The target is scavenger receptor cysteine-rich type 1 protein M130-like isoform X2, from Durocryptodira.

Target sequence: MKGHLSTLVLWLLLTIQDTAGADELRLADGGSPCAGRVEVKHQDQWGTVCDFDWDMEDAEVVCKQLGCGAAVSAPGWAHFGEGSGPTWLYEVDCGGDKSALWDCSHRGWGVTTCPHSVDTGVVCSVPAELPCLSKGQLLS

Starting antibody Fv, with VH and VL each numbered sequentially: VH: EVQLQQSGAELVRPGALVKLSCKASGFNFRKNSMHWVKQRPEQGLEWIGRIYPGDGDTIYDPKFQGKASITADTSSNTAYLQLSSLTSEDTAVYYCARTRTGPMRTFLDYWGQGTSVTVSS VL: DIQMTQSPASLSVSVGETVTITCRASENIGRYLAWYQQKQGKSPQLLVYAASLLADGVPSRFSGSGSGTQYSLKINSLQSEDFGNYYCQHGDYDSPWTFGGGTKLEIK

Backbone model:
Amino acid sequence: MKGHLSTLVLWLLLTIQDTAGADELRLADGGSPCAGRVEVKHQDQWGTVCDFDWDMEDAEVVCKQLGCGAAVSAPGWAHFGEGSGPTWLYEVDCGGDKSALWDCSHRGWGVTTCPHSVDTGVVCSVPAELPCLSKGQLLS
Amino acid sequence: EVQLQQSGAELVRPGALVKLSCKASGFNFRKNSMHWVKQRPEQGLEWIGRIYPGDGDTIYDPKFQGKASITADTSSNTAYLQLSSLTSEDTAVYYCARTRTGPMRTFLDYWGQGTSVTVSS
Amino acid sequence: DIQMTQSPASLSVSVGETVTITCRASENIGRYLAWYQQKQGKSPQLLVYAASLLADGVPSRFSGSGSGTQYSLKINSLQSEDFGNYYCQHGDYDSPWTFGGGTKLEIK
């Protein structure tokens, strides 16, 4: 009895820790899943990325990570509107082959005081393999 | 903290060549543009040019093409301004300054202390 | 090439007064306008970027405004440490940058 309960509790704690520790990436307020403000979930809280040192190489990693093709632009200055929560990353430098934004060089999680008026965004190309995403552009 | 430390004052003769240095610290030198600005005595600011140290790309004001050469060494985080064929018109204080890379970031947020160059016959 | 015309060239005023310095661009430059202060014997320092945003540590008595081709720097309740030279600047990534001619702010 005691060993069975301890094993169940340990299994539940491992499951909770795995779910709670996963970082996530999304694009908000851009009108499609492949354009918008860059938001990162870290420690179960969604936050933003500061546009300091933000460039097309960084945008390319975001677009690739989301399966959204190549980067088209890397706007800042809250082009897609100001987000909320912490500013998780700043001075991001992806200058190489990275598969995830948080694997790029940066100055640490949540250490900046960048205002949301300098939140980053991306515009990615739409993946060709999803024709129903372009219902208004089925002929294109 | 961001610092831009420039080399010391220069007293040089007409027709000579001088190379000024600007050592950077506290930021990613490879990814931020370095600019050079001239100020003659009692005069305004003149933009000379800039370099992007990551790829060595340069842009100059046309007025300084053939006069100025801007280089950078990413191993020492140092930008350089070389001035050739010096005349009395080159007597000035020369500043280095940084632009942080980012969308629509086109301003000089940190400046070095300036290097005085005096060209005397 | 974009040209920046700054006025006045000099201004003599008393502590406590309000000062406005203007900068005109030869074409629409949007928010690509910055202001610098240079105190006597010192390097220039950034005051305002993106036409209206204050740099860190700049007192709130300074403000930038304008759009299109017309821009202003305003100093409310002038302090003794505010005397010196002021420059506007335009730049973009792919072309030469331009400073205005400057404004010398002197004690009356």

All structures and effects described here are model predictions, untested by experiment.

The VH R105I mutant has lower predicted affinity than the starting sequence. In CDR-H3, the arginine forms a salt bridge with target D51 and lies against target F52 and W77. Isoleucine is shorter and uncharged, so it probably cannot serve both the acid and the rings, and the mutant has no reliably modelled binding mode.

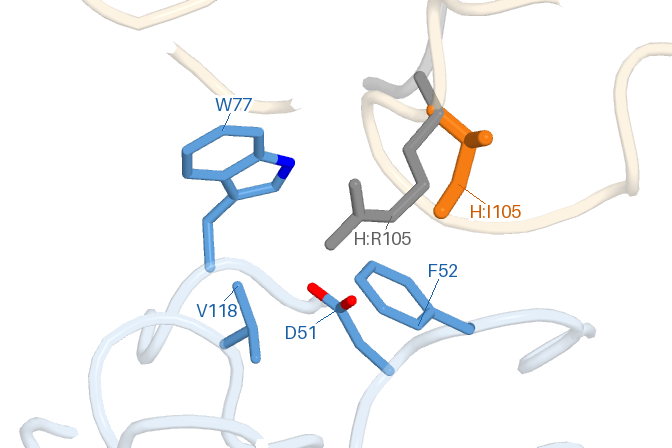
VH R105I near target D51, F52, W77 and V118, with the old side chain gray, the new one orange and target residues blue. Each close-up shows one of several predicted models, with close polar atoms joined by dashes; some don't hold up in repeat predictions, and the text doesn't count them.

With VL A50M, computed binding goes up, and this mutant becomes the parent sequence. Both side chains at this CDR-L2 position touch target W77, but the longer, flexible methionine may cover the indole ring better. The gain comes despite a lost contact between VH P103 and target W54.

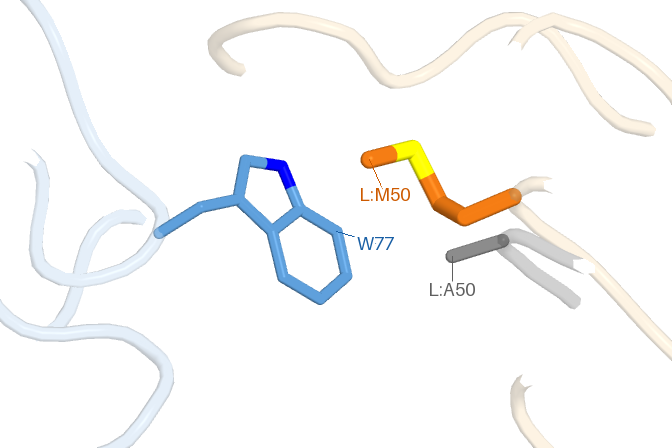
VL A50M beside target W77.

VH P103D lowers predicted affinity. The CDR-H3 proline rests against target D51, P75 and G76, and its backbone hydrogen-bonds to target W77. The mutant cannot be placed with confidence, plausibly because it brings a carboxylate close to target D51.

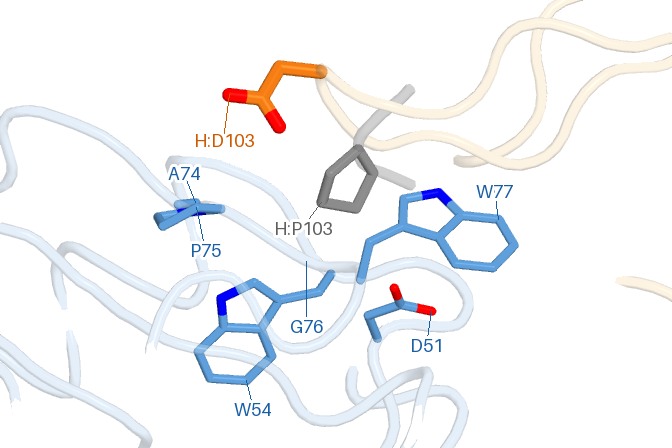
VH P103D with target D51, W54 and A74 to W77.

Computed binding goes down with VH R100E. This CDR-H3 arginine lies against target F52 and forms salt bridges with target D53 and E91. Reversing its charge presumably turns attraction into repulsion, and no dependable complex is predicted.

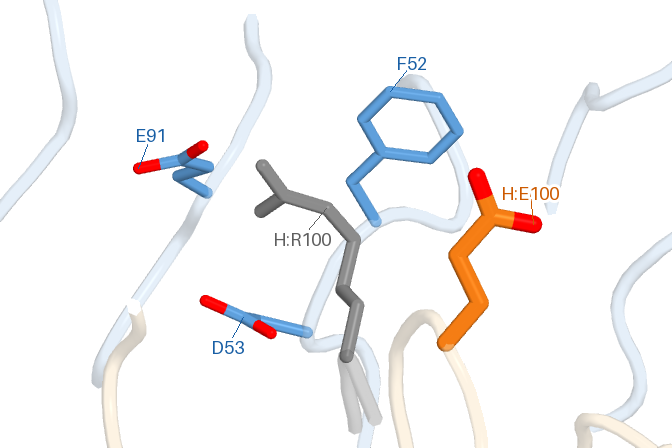
VH R100E with target F52, D53 and E91.

For VH P103G, predicted affinity is much higher, and the mutation joins VL A50M in the parent sequence. Glycine keeps the backbone hydrogen bond to target W77 but gives up the proline's packing, and VH M104 also loses its contact with that tryptophan. These losses do not explain the gain; a more flexible loop may settle into a better backbone geometry.

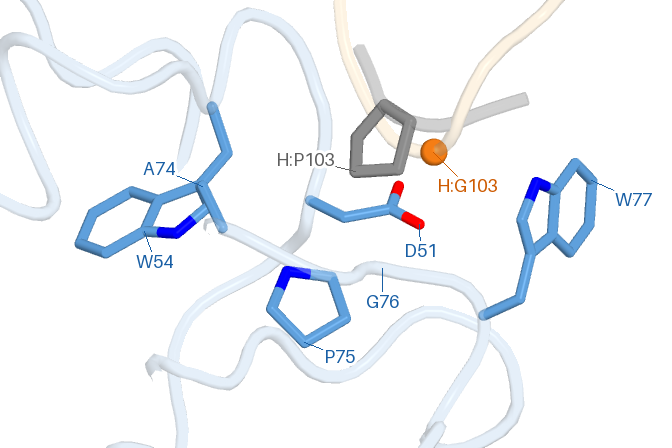
VH P103G with target D51, W54 and A74 to W77.

At the neighbouring position, VH G102S sends computed binding sharply down. The glycine only grazes target D51 and W54, yet the serine mutant has no well-defined placement. There may be no room for a side chain, or the loop may need backbone angles that favor glycine.

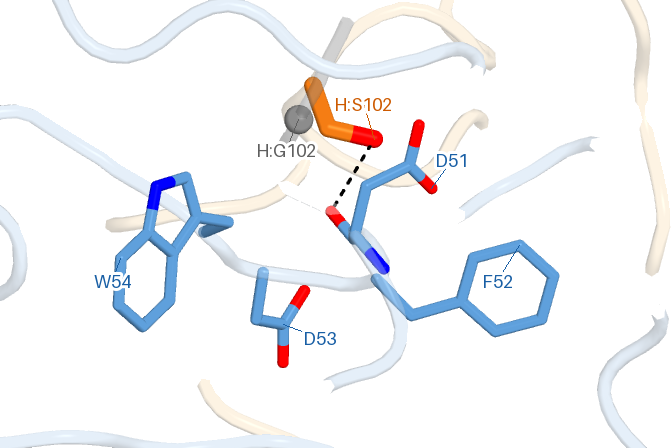
VH G102S beside target D51, F52, D53 and W54.

In CDR-H1, VH R30L gives far lower predicted affinity. The arginine forms salt bridges with target E57 and D93 in the parent sequence. Leucine offers these acids neither charge nor hydrogen bonds, which may be why its complex cannot be modelled reliably.

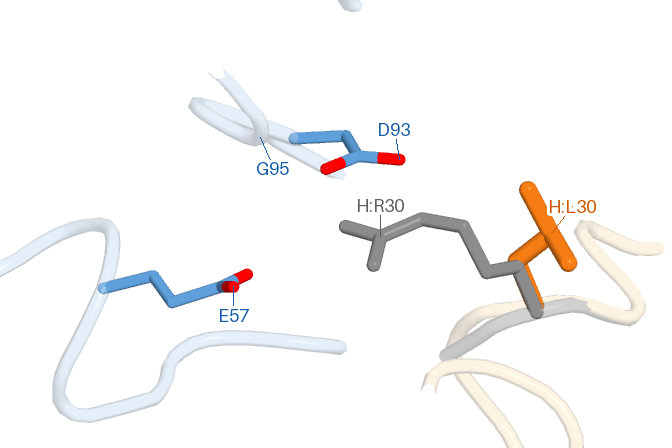
VH R30L, superimposed on the parent pose, with target E57, D93 and G95.

The triple mutant VH N28H, VH R100S and VH R105L shows a large drop in computed binding. In the parent sequence, VH N28 in CDR-H1 hydrogen-bonds to target D93, while VH R100 and R105 pair with target E91 and D51, respectively, and both touch target F52. The mutant's binding mode is uncertain. Removing both arginines is a likely cause, although the individual effects cannot be separated.

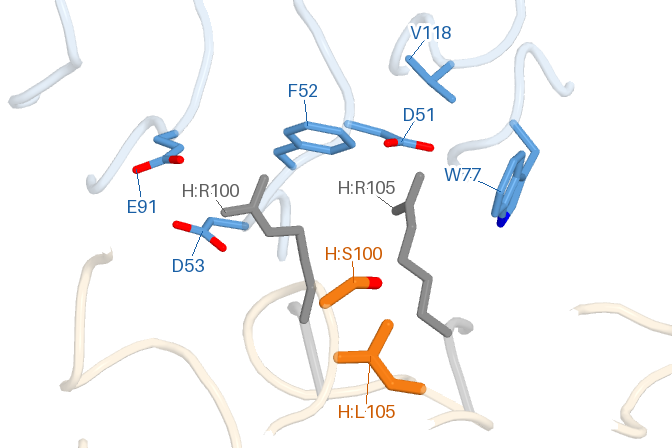
VH R100S and R105L, superimposed on the parent pose, with target D51, F52, D53, W77 and E91.

Predicted affinity is much lower for VH K31R. The CDR-H1 lysine forms salt bridges with target D55 and D58, hydrogen-bonds to the backbone of target D53 and V92, and packs against target D53 and D93. Arginine preserves the charge but yields no convincing complex, suggesting that this site fits a compact ammonium group better than a broad, flat guanidinium.

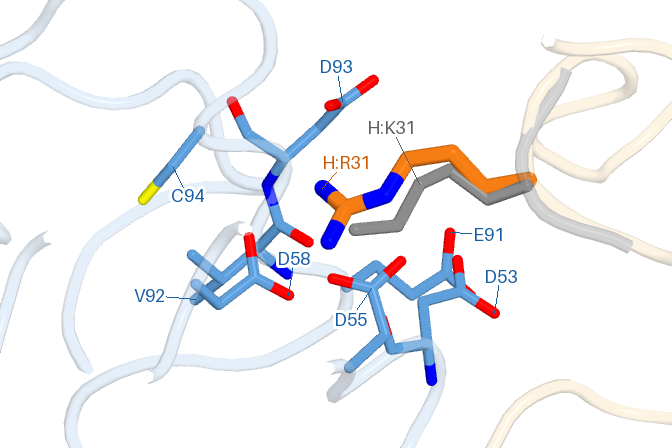
VH K31R, superimposed on the parent pose, with target D53, D55, D58, V92 and D93.

With VH R100Y, computed binding falls steeply. Tyrosine could in principle stack on target F52, but it cannot replace the arginine's salt bridge to target E91. The mutant's placement is unresolved, and an aromatic ring appears to be a poor substitute for the charge.

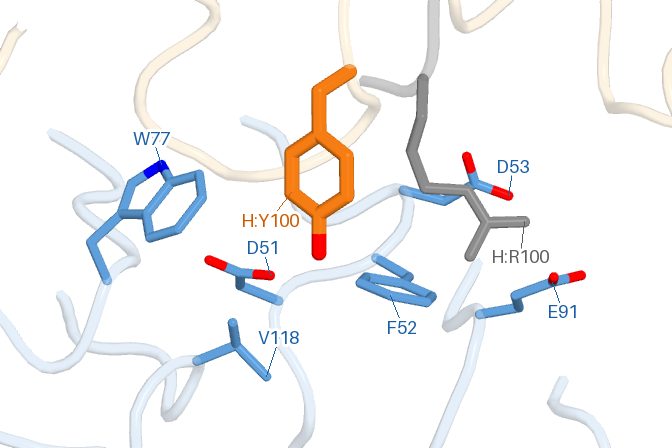
VH R100Y with target D51, F52, D53, W77 and E91.

Combining VH G54K, VH F107L and VL W97F makes predicted affinity far lower. In CDR-H2, where glycine makes no persistent contact, VH K54 forms salt bridges with target D55 and E57 and packs against the latter. VH position 107 in CDR-H3 and VL position 97 in CDR-L3 have no stable target contact before or after. The Fv shifts: VH K31 gains packing with target D55 and a salt bridge to target D93, while VH R105 loses its hold on target D51, F52 and W77. That loss probably outweighs the new ion pairs, but the shift cannot be assigned to any one mutation.

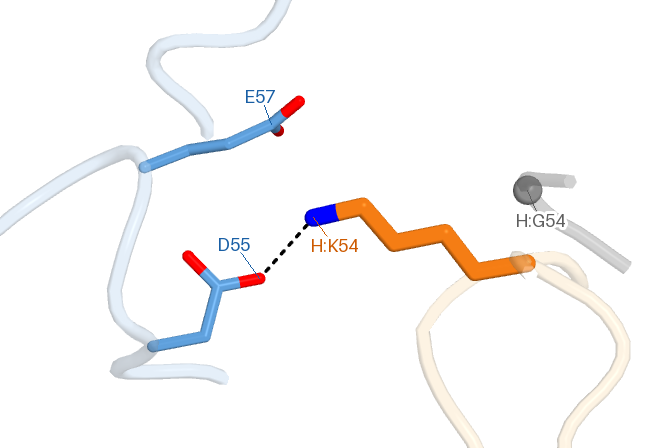
VH G54K beside target D55 and E57.

Computed binding goes down substantially for VH R100Q. Glutamine still lies against target F52, but the salt bridge to target E91 is gone. Together with the glutamate and tyrosine mutants, this suggests that the position needs a positive charge and that packing alone is insufficient.

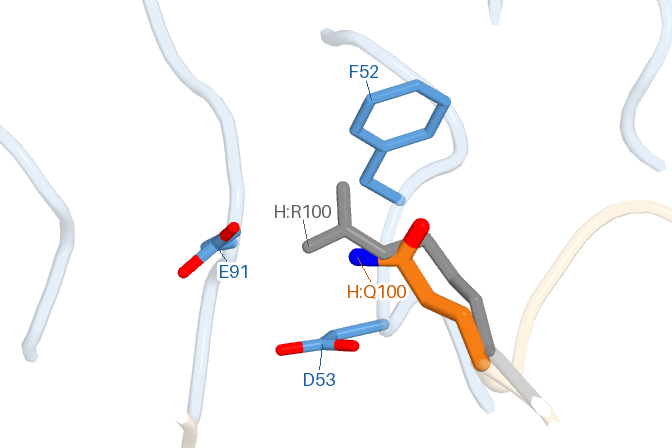
VH R100Q with target F52, D53 and E91.

The VH T101I mutant has much lower predicted affinity. The main-chain hydrogen bond between this CDR-H3 residue and target D53 survives, but the threonine's packing against that aspartate is lost. A larger, wholly nonpolar side chain may fit poorly beside this acidic loop.

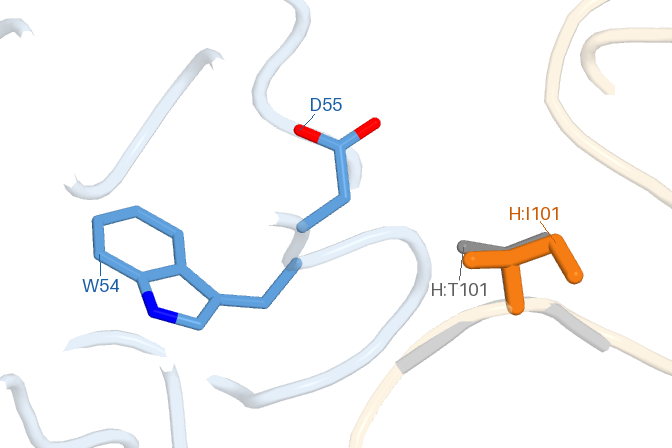
VH T101I, with the parent superimposed on the mutant pose, near target W54 and D55.

Together, VH G54N, VH M104G and VL Y32A raise computed binding, and all three enter the parent sequence. None of the replaced residues, in CDR-H2, CDR-H3 and CDR-L1, respectively, contacts the target persistently. Among the new ones, only VH N54 brushes it, at target E57, and VL L53 no longer packs against target W77. The contacts leave the gain unexplained, and no single mutation can be credited.

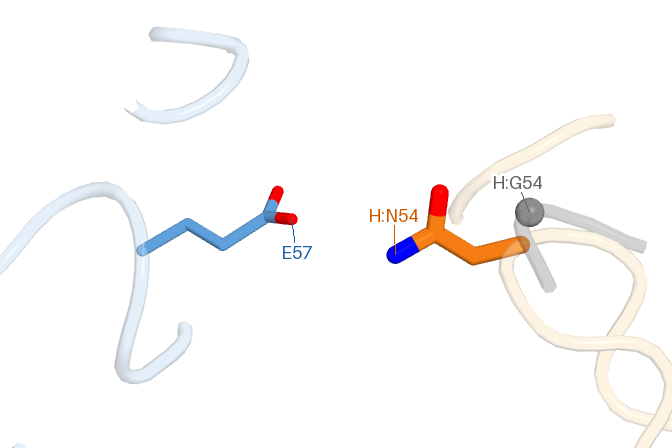
VH G54N beside target E57.

With VH R30Y, predicted affinity is far lower. Tyrosine cannot reproduce the arginine's salt bridges to target E57 and D93, and no reliable binding mode emerges. As with leucine, the missing positive charge is the simplest explanation.

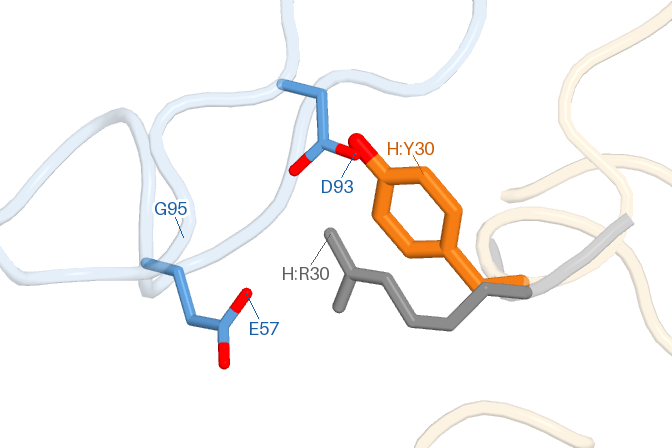
VH R30Y, superimposed on the parent pose, with target E57, D93 and G95.

The best design overall carries VH G54N, P103G and M104G with VL Y32A and A50M. Its predicted affinity is much higher than that of the starting Fv, and its interface is modelled with confidence.

Final sequence: VH: EVQLQQSGAELVRPGALVKLSCKASGFNFRKNSMHWVKQRPEQGLEWIGRIYPNDGDTIYDPKFQGKASITADTSSNTAYLQLSSLTSEDTAVYYCARTRTGGGRTFLDYWGQGTSVTVSS VL: DIQMTQSPASLSVSVGETVTITCRASENIGRALAWYQQKQGKSPQLLVYMASLLADGVPSRFSGSGSGTQYSLKINSLQSEDFGNYYCQHGDYDSPWTFGGGTKLEIK

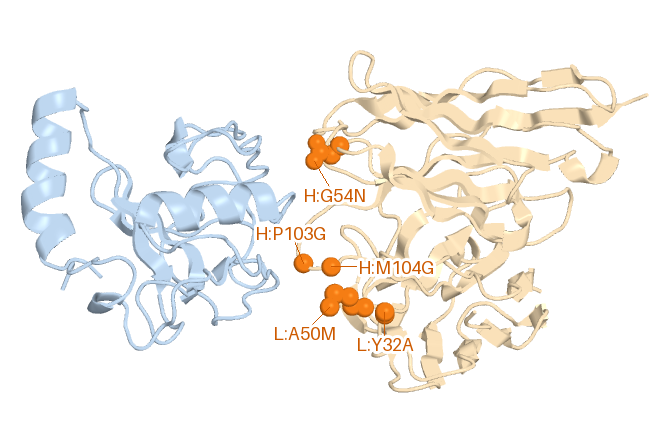
The final complex, with the target pale blue, the Fv pale orange and side chains that differ from the start as orange spheres.

Against this target, the predictions favor precisely placed positive charges facing an acidic surface made mostly of loops. CDR-H1 supplies VH R30 for target E57 and D93, and VH K31, specifically as lysine, for target D55, D58 and the nearby backbone. CDR-H3 supplies VH R100 for target D53 and E91, and VH R105 for target D51, with both arginines also lying against target F52. Hydrogen bonds surround these anchors: VH N28 to target D93, VH N32 and the VH T101 backbone to target D53, and VH Y52 to target D55.

The other focus is target W77, which is contacted by VH R105, framework residue VL Y49, the VH G103 backbone and VL position 50, where methionine is favored over alanine. Within CDR-H3, the predictions prefer threonine at VH 101 and glycine at VH 102 and 103. They disfavor neutralizing or reversing the basic anchors, placing an acid near target D51, enlarging VH 101 or 102, and gaining peripheral salt bridges at the expense of the VH R105 contacts.